Student: What does the starting design look like, and how does it sit on its target?

The target, an amidohydrolase family protein from Pseudomonadota or possibly one domain of it: RAMVPGFVDSHGHVVFGGLQALSANLLPPPDGGVSDIASLQASLKKWTEDNAETVDKVKMIIGFGYDNAQLAELRHPTREELDAVSTELPILIVHQSGHLGVVNSKALELAGVTADTKDPSGGVIRHDENGEPNGVLEEYAFFTALGKMLGDLGEEGMHAFAR

The starting design, a 93-residue minibinder: SAERFMEYILQMMESFAESALENVDYRDEREREEAYREVDMFFMIMYTMFESRLEKERENMSEEEREELRRRFAEEARRIYREFEEAMRRGAQ

Structure prediction before any mutation:
């Protein structure tokens, strides 16, 4: 049975074992290949292609381990940059810290997050210059979005996740 | 089924709590505090996952059936968390 590695590992990073099995590796070199937004997008697309059967079961794209401080752009990816990977499937990527992440437009829709949505207690919904959610969700906002997205798993997807 | 979904969630919560207990250095207060934070976070994600699934089941389950499942989930989640807390306390002694 799949064990979810706890946040208490020697590196202090959030690593969900079951979620990793369903996720693209977005770590920076040398443990992964993501060094900029373009390589992050390429990694998500490649994982999706290489794992088409899994994606068909779970109906979502998940990535783990990006670090905004190690991207050439020195910022988080945006909702629009993830939409460039797919507008049809919800996308969620987990920051290497585990306490925030970025979602595309479809994932925001599923989470019920709009420009009018207030930050939950203990969380932040980041916004662009036009007041629209920019895709970056922190703490409680991120955890809630992740939980809602995983709640849409079907039986096959849940079996794969729980493994 | 919604009941099977609940069982998977509870299994993951128990496994995560067990993993946290196996990996913590009980002599290190910071590691113990981090373990509590991580288990709390994981449980919140799992609770949200469960509630989101129950909402989808409105067309397949009565409100009474959903409330019963919610009550069962909460009872089991509390039991798992209490066992985690007790084990953490014993390890710190």
């Amino acid at each position: 049975r799949a064990m979810v590695p706890g946040f208490v590992d020697s590196h202090g990073h959030v690593v969900f074992g079951g979620l990793q099995a369903l996720s693209a590796n977005l770590l920076p070199p040398p443990d992964g290949g993501v060094s900029d937004i373009a390589s992050l997008q390429a990694s998500l697309k490649k994982w999706t292609e290489d794992n088409a059967e899994t994606v068909d079961k779970v109906k979502m794209i998940i990535g783990f381990g990006y670090d905004n401080a190690q991207l050439a752009e020195l910022r988080h990816p945006t909702r629009e940059e993830l939409d460039a990977v797919s507008t049809e499937l919800p996308i969620l990527i987990v920051h290497q810290s585990g306490h925030l992440g970025v979602v595309n437009s479809k994932a925001l829709e599923l989470a019920g997050v709009t420009a009018d949505t207030k930050d939950p207690s203990g969380g932040v919904i980041r916004h662009d210059e036009n007041g629209e959610p920019n895709g970056v969700l922190e703490e409680y906002a991120f955890f809630t979005a992740l939980g809602k997205m995983l709640g849409d798993l079907g039986e096959e997807g849940m079996h794969a996740f729980a493994r | 089924s919604a009941e099977r979904f609940m069982e998977y969630i509870l299994q993951m919560m128990e496994s995560f709590a067990e993993s946290a207990l196996e990996n913590v250095d009980y002599r290190d207060e910071r590691e113990r505090e981090e373990a509590y934070r991580e288990v709390d976070m994981f449980f919140m994600i799992m609770y949200t996952m469960f509630e989101s699934r129950l909402e989808k089941e409105r067309e397949n389950m009565s409100e009474e059936e959903r409330e019963e499942l919610r009550r069962r989930f909460a009872e089991e989640a509390r039991r798992i968390y209490r066992e985690f807390e007790e084990a953490m306390r014993r390890g710190a002694q």

Tutor: All structures and outcomes here are computed predictions, with nothing measured in an assay. The binder uses two of its helices. On the first, Phe5, Tyr8 and Met12 gather around target Met158. On the second, Met41, Met44, Ile45, Thr48, Met49 and Ser52 lie along the target helix from Tyr140 to Gly151, and Lys56 forms a salt bridge with target Asp152. The best design so far is our template for each variant.

Student: What does E38A+R53I do to the binder?

Tutor: Predicted binding is reduced. In the template's second helix, Glu38 grazes target Gly6, and Arg53 grazes target Gly151 and Leu153. The variant has no reliable pose, so the contacts cannot show which lost charge matters.

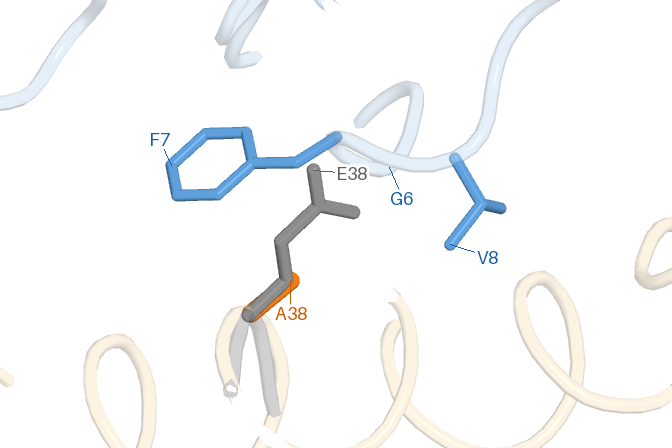
E38A overlaid on the earlier pose near target Gly6, Phe7 and Val8, with the old side chain gray, the new one orange and target residues blue. Here and below, any dashes link polar atoms that lie close in one sampled model; the text goes by what most predictions agree on, which may be fewer bonds.

Student: And Y8W+E34P+E38A?

Tutor: The predicted effect is negative, again with an uncertain pose. Tryptophan may crowd target Met158, where Tyr8 rests, and proline may disturb the second helix. E38A is common to both variants, but is never alone.

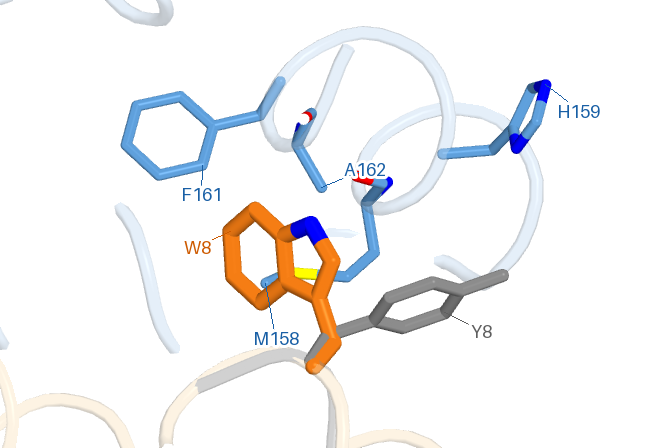
Y8W overlaid on the earlier pose beside target Met158, His159, Phe161 and Ala162.

Student: What about E18I, in the first helix?

Tutor: Predicted binding is essentially unchanged. Neither side chain keeps in touch with the target, although binder Ile45 loses its contact with target Leu146.

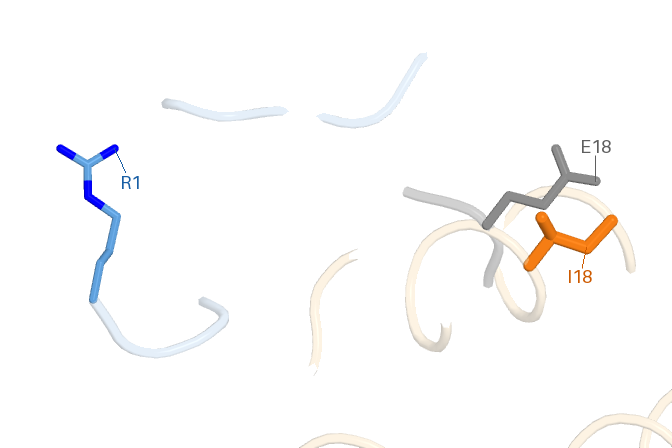
E18I with target Arg1.

Student: How does F16Q fare?

Tutor: Predicted binding is improved, making this the template. Both side chains only brush the target's own Phe16, so the ring may contribute little. Elsewhere, binder Arg53 gains a hydrogen bond to the backbone of target Leu153, while Met12 leaves target Met158. The local contacts don't explain the gain.

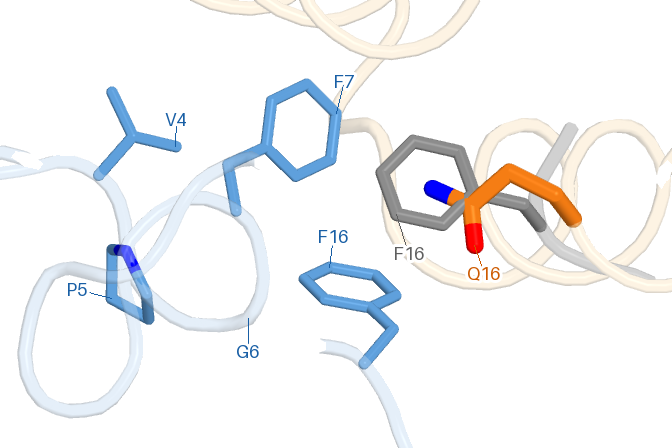
F16Q near target Val4, Pro5, Gly6, Phe7 and Phe16.

Student: What happens with F5Y+I9F?

Tutor: The predicted effect is strongly negative. In the template, Phe5 lies against target Gly151 and Met158, with Ile9 just reaching that methionine. A second ring might overcrowd the spot, but the variant's pose is too uncertain to tell.

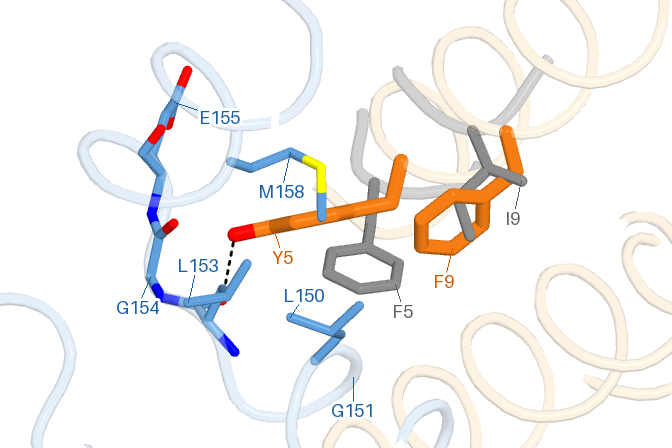
F5Y and I9F near target Leu150, Gly151 and Met158.

Student: And Y8V+M49I?

Tutor: Predicted binding is sharply reduced, with no dependable pose. Valine cannot reproduce Tyr8's reach to target Met158 or its hydrogen bond to target His159. Met49 lies on target Gly147, Leu150 and Met158, where isoleucine, branching close to the backbone, may fit poorly. Either could be responsible.

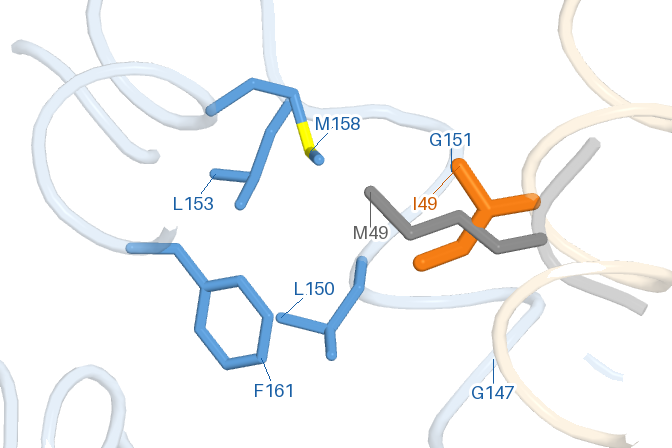
M49I near target Gly147, Leu150 and Met158.

Student: What about R4Q+E34I+E38S?

Tutor: Here the predicted effect is very negative, and the placement is unreliable. Arg4, in the first helix, gives up a salt bridge to target Glu155, while neither glutamate has a lasting contact to lose. The three changes cannot be separated.

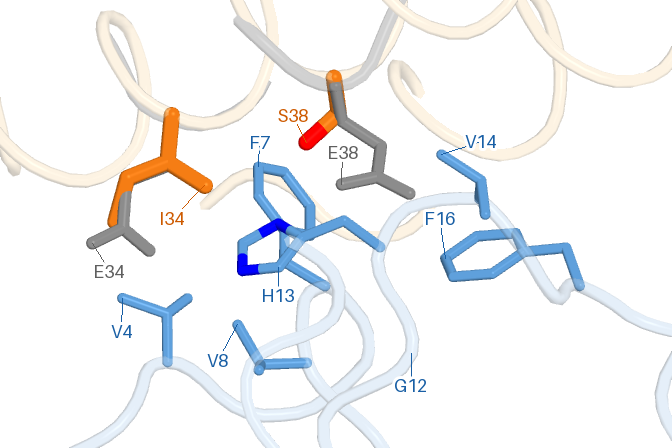
E38S and E34I overlaid on the earlier pose near target Phe7, Val8, His13 and Val14.

Student: What does M44Y+A74K do?

Tutor: Predicted binding is greatly improved, and both changes enter the template. Met44 touches only target Tyr140. In a shifted pose, Tyr44 lies against target Tyr140 and Phe143 and hydrogen-bonds to Thr144. A ring with a polar tip suits two aromatics beside a hydroxyl. That is the likelier explanation, since position 74 in the third helix stays clear of the target, though neither change is isolated.

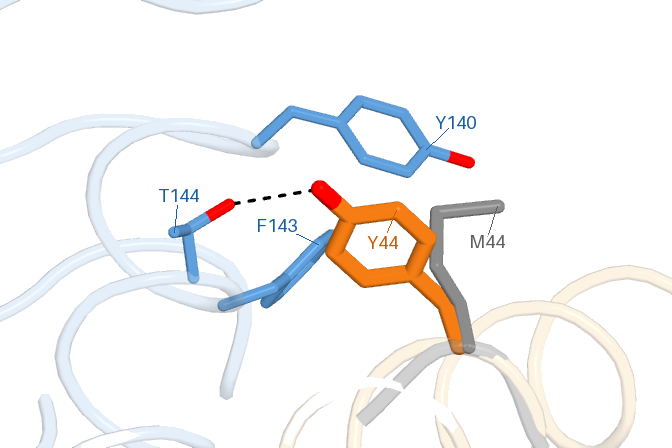
M44Y with target Tyr140, Phe143 and Thr144.

Student: And E38D+T48V+S52A?

Tutor: Predicted binding is about the same. Val48 keeps threonine's contacts with target Thr144 and Gly147 and adds Lys148, which Ala52 touches just as serine does. Binder Glu34 now meets target His11, but Asp38 approaches the like charge of target Asp9, so small effects may cancel.

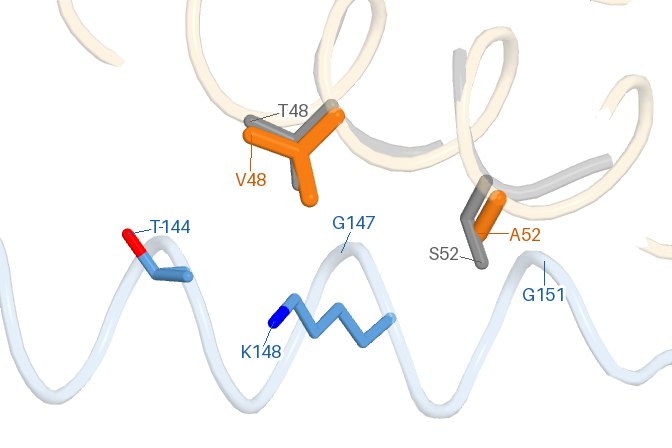
T48V and S52A beside target Thr144, Gly147, Lys148 and Gly151.

Student: How about Y8D+S19A+M49A?

Tutor: The predicted effect is positive, and the template takes all three. Asp8 gives up tyrosine's contact with target Met158, keeps Ala162 and hydrogen-bonds to His159, a good partner for a carboxylate. Ala49 retains target Gly147 and Leu150 but no longer reaches Met158 or Phe161. Position 19 makes no steady contact either way.

Meanwhile, binder Ile9 settles on target Met158, Ser1's backbone hydrogen-bonds to target Glu155, and Gln11 bonds to the backbone of target Ala162. Smaller side chains may let the first helix seat more closely, but the credit belongs to the set.

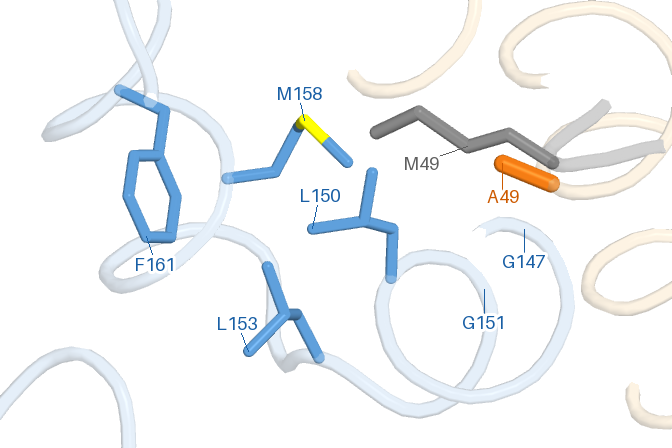
M49A near target Gly147, Leu150, Met158 and Phe161.

Student: What does T48L do alone?

Tutor: Predicted binding is greatly reduced. Thr48 sits on target Thr144 and Gly147, whereas leucine keeps only Thr144. Binder Asn23 gains target Val14, but the hydrogen bonds from Tyr44 and Gln11 disappear. Glycine allows a close approach, and the longer leucine probably props the helices apart.

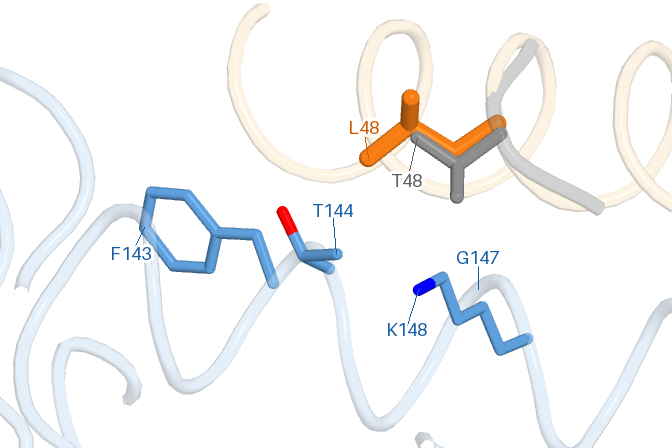
T48L near target Phe143, Thr144, Gly147 and Lys148.

Student: And F5Y+S15N+T48V?

Tutor: The predicted effect is neutral. Tyr5 keeps phenylalanine's contacts and adds hydrogen bonds to the backbone of target Leu150 and Gly151. Val48 again reaches target Lys148, and Asn15 skims target Ala162 and Arg163. Binder Asn23 meets target Val14, but Gln11 loses its hydrogen bond.

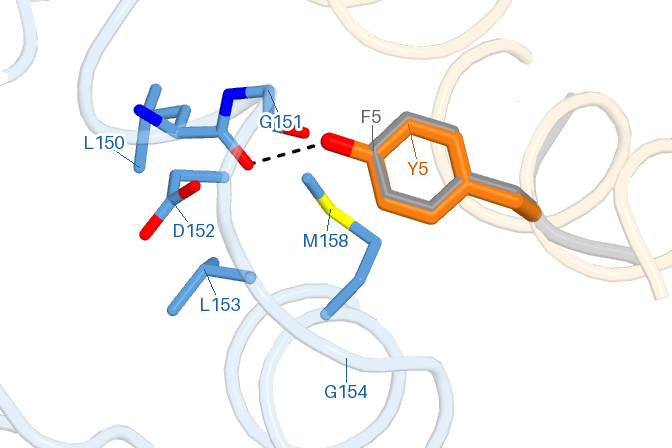
F5Y near target Leu150, Gly151 and Met158.

Student: What about S15N by itself?

Tutor: Predicted binding stays level. Unlike serine, asparagine just reaches target Ala162. The same trade of Gln11's bond for Asn23's contact appears, suggesting that this bond is dispensable.

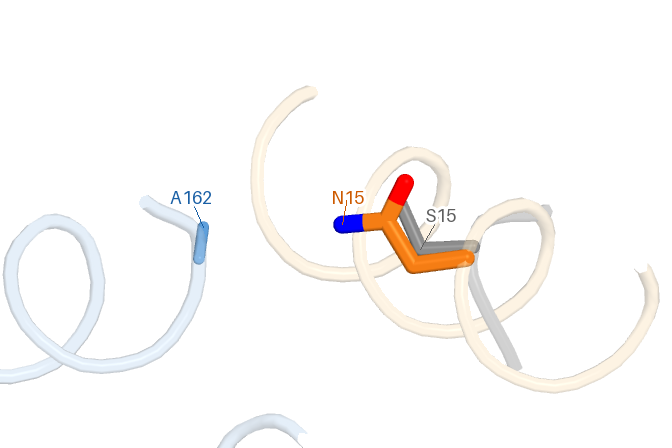
S15N beside target Ala162.

Student: How does F5Y+E31R+A49S turn out?

Tutor: Predicted binding is reduced. Tyr5 bonds to the backbone of target Leu150 but loses Gly151, and Arg31 newly grazes target His11. Ser49 keeps alanine's contacts and bonds to the backbone of target Gly151. Burying its hydroxyl may cost more than that bond repays, though the other changes could contribute.

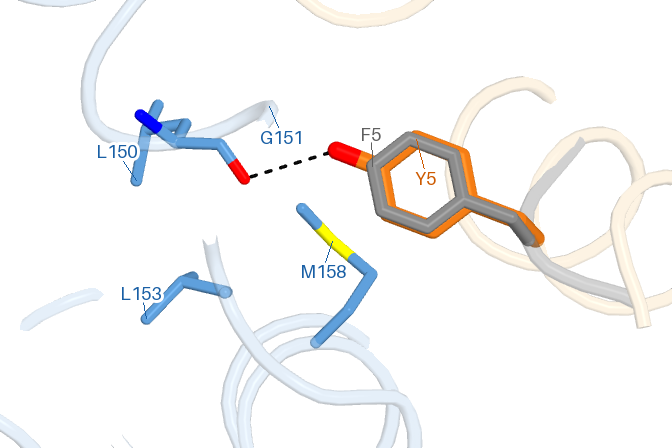
F5Y with target Leu150, Gly151, Leu153 and Met158.

Student: And T48V alone?

Tutor: Predicted binding is effectively unchanged. Valine holds target Thr144 and Gly147 and adds Lys148. It has nearly threonine's shape, so, taken with leucine, this suggests that size matters more here than the hydroxyl.

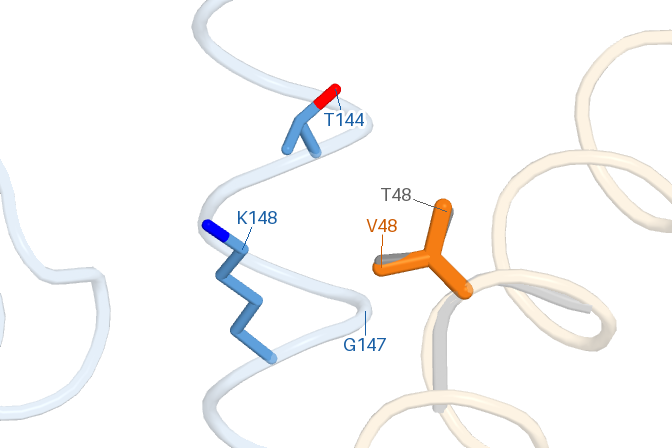
T48V against target Thr144, Gly147 and Lys148.

Student: What about E38D alone?

Tutor: The predicted effect is negligible. Glu38 now rests on target Val15, while the shorter aspartate only brushes that residue and His13. Keeping the acid is tolerated, whereas every variant removing it does worse, albeit alongside other changes.

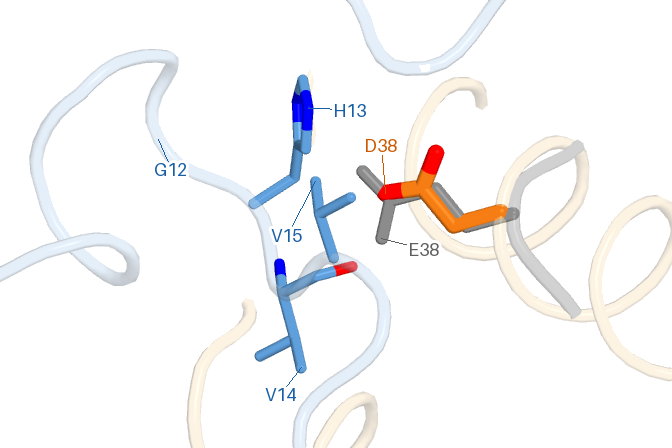
E38D near target His13, Val14 and Val15.

Student: And R4A+F5Y+N23A?

Tutor: Predicted binding holds steady. Ala4 cannot form the salt bridge to target Glu155, Tyr5 again trades target Gly151 for a bond to Leu150's backbone, and position 23 still grazes target Val14. The salt bridge seems inessential here, unless tyrosine compensates.

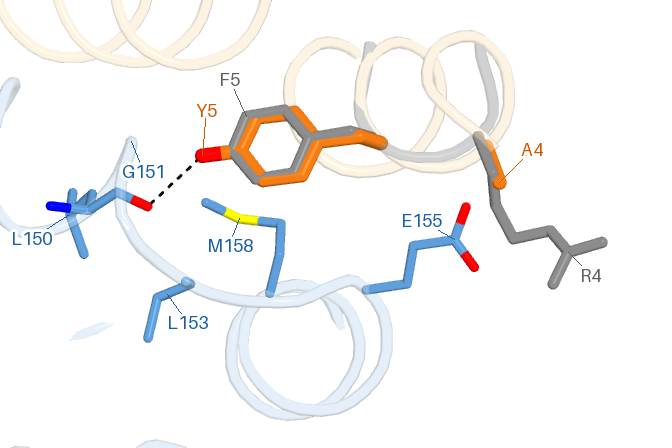
F5Y and R4A near target Leu150, Glu155 and Met158.

Student: What does E34Q do?

Tutor: Predicted binding is much the same. Glutamate has no steady contact and glutamine only skims target Gly12, so this charge appears to matter little.

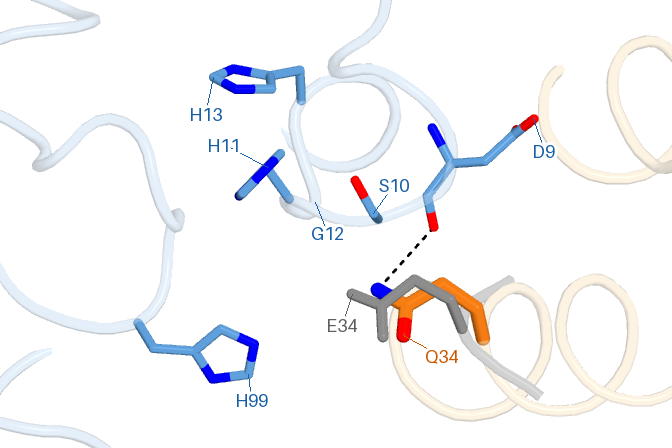
E34Q near target His11, Gly12 and His13.

Student: Which design comes out best overall?

Tutor: The template carrying Y8D+F16Q+S19A+M44Y+M49A+A74K. Its predicted binding is greatly improved over the start, and its interface is modelled with confidence.

Its sequence: SAERFMEDILQMMESQAEAALENVDYRDEREREEAYREVDMFFYIMYTAFESRLEKERENMSEEEREELRRRFKEEARRIYREFEEAMRRGAQ

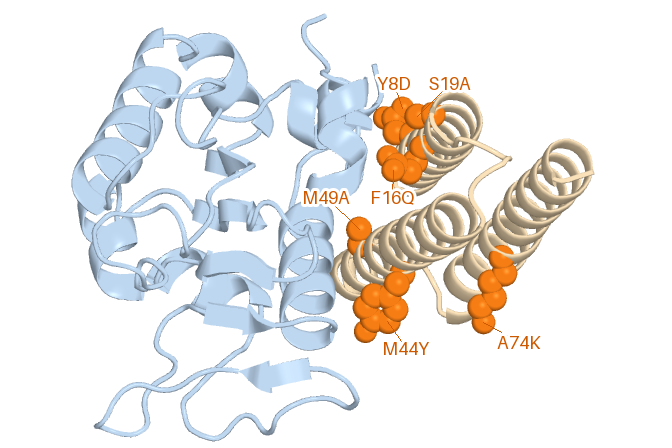
The whole final complex, with the target pale blue, the binder pale orange and side chains that differ from the start as orange spheres.

Student: So what does this target want from a binder?

Tutor: The predictions favor a close-fitting, largely nonpolar center. On the binder's second helix, that means tyrosine at 44 against target Tyr140, Phe143 and Thr144, with hydrophobic Met41 and Ile45 also covering Phe143. Over target Gly147, they favor compact residues: threonine or valine at 48 and alanine at 49. On the first helix, an aromatic ring at 5 and Ile9 cover target Met158, while Met12 meets target Phe161 and Ala162.

Polar partners line the edges: Asp8 for target His159, Gln16 and Arg53 for the backbone of target Gly17 and Leu153 respectively, and Lys56 for target Asp152.

The clearest thing to avoid is leucine's bulk at 48. Phenylalanine at 9, tryptophan or valine at 8, isoleucine or serine at 49, and losing the acid at 38 are suspect only from combined changes. An extra hydrogen bond or glancing contact does not by itself promise better predicted binding.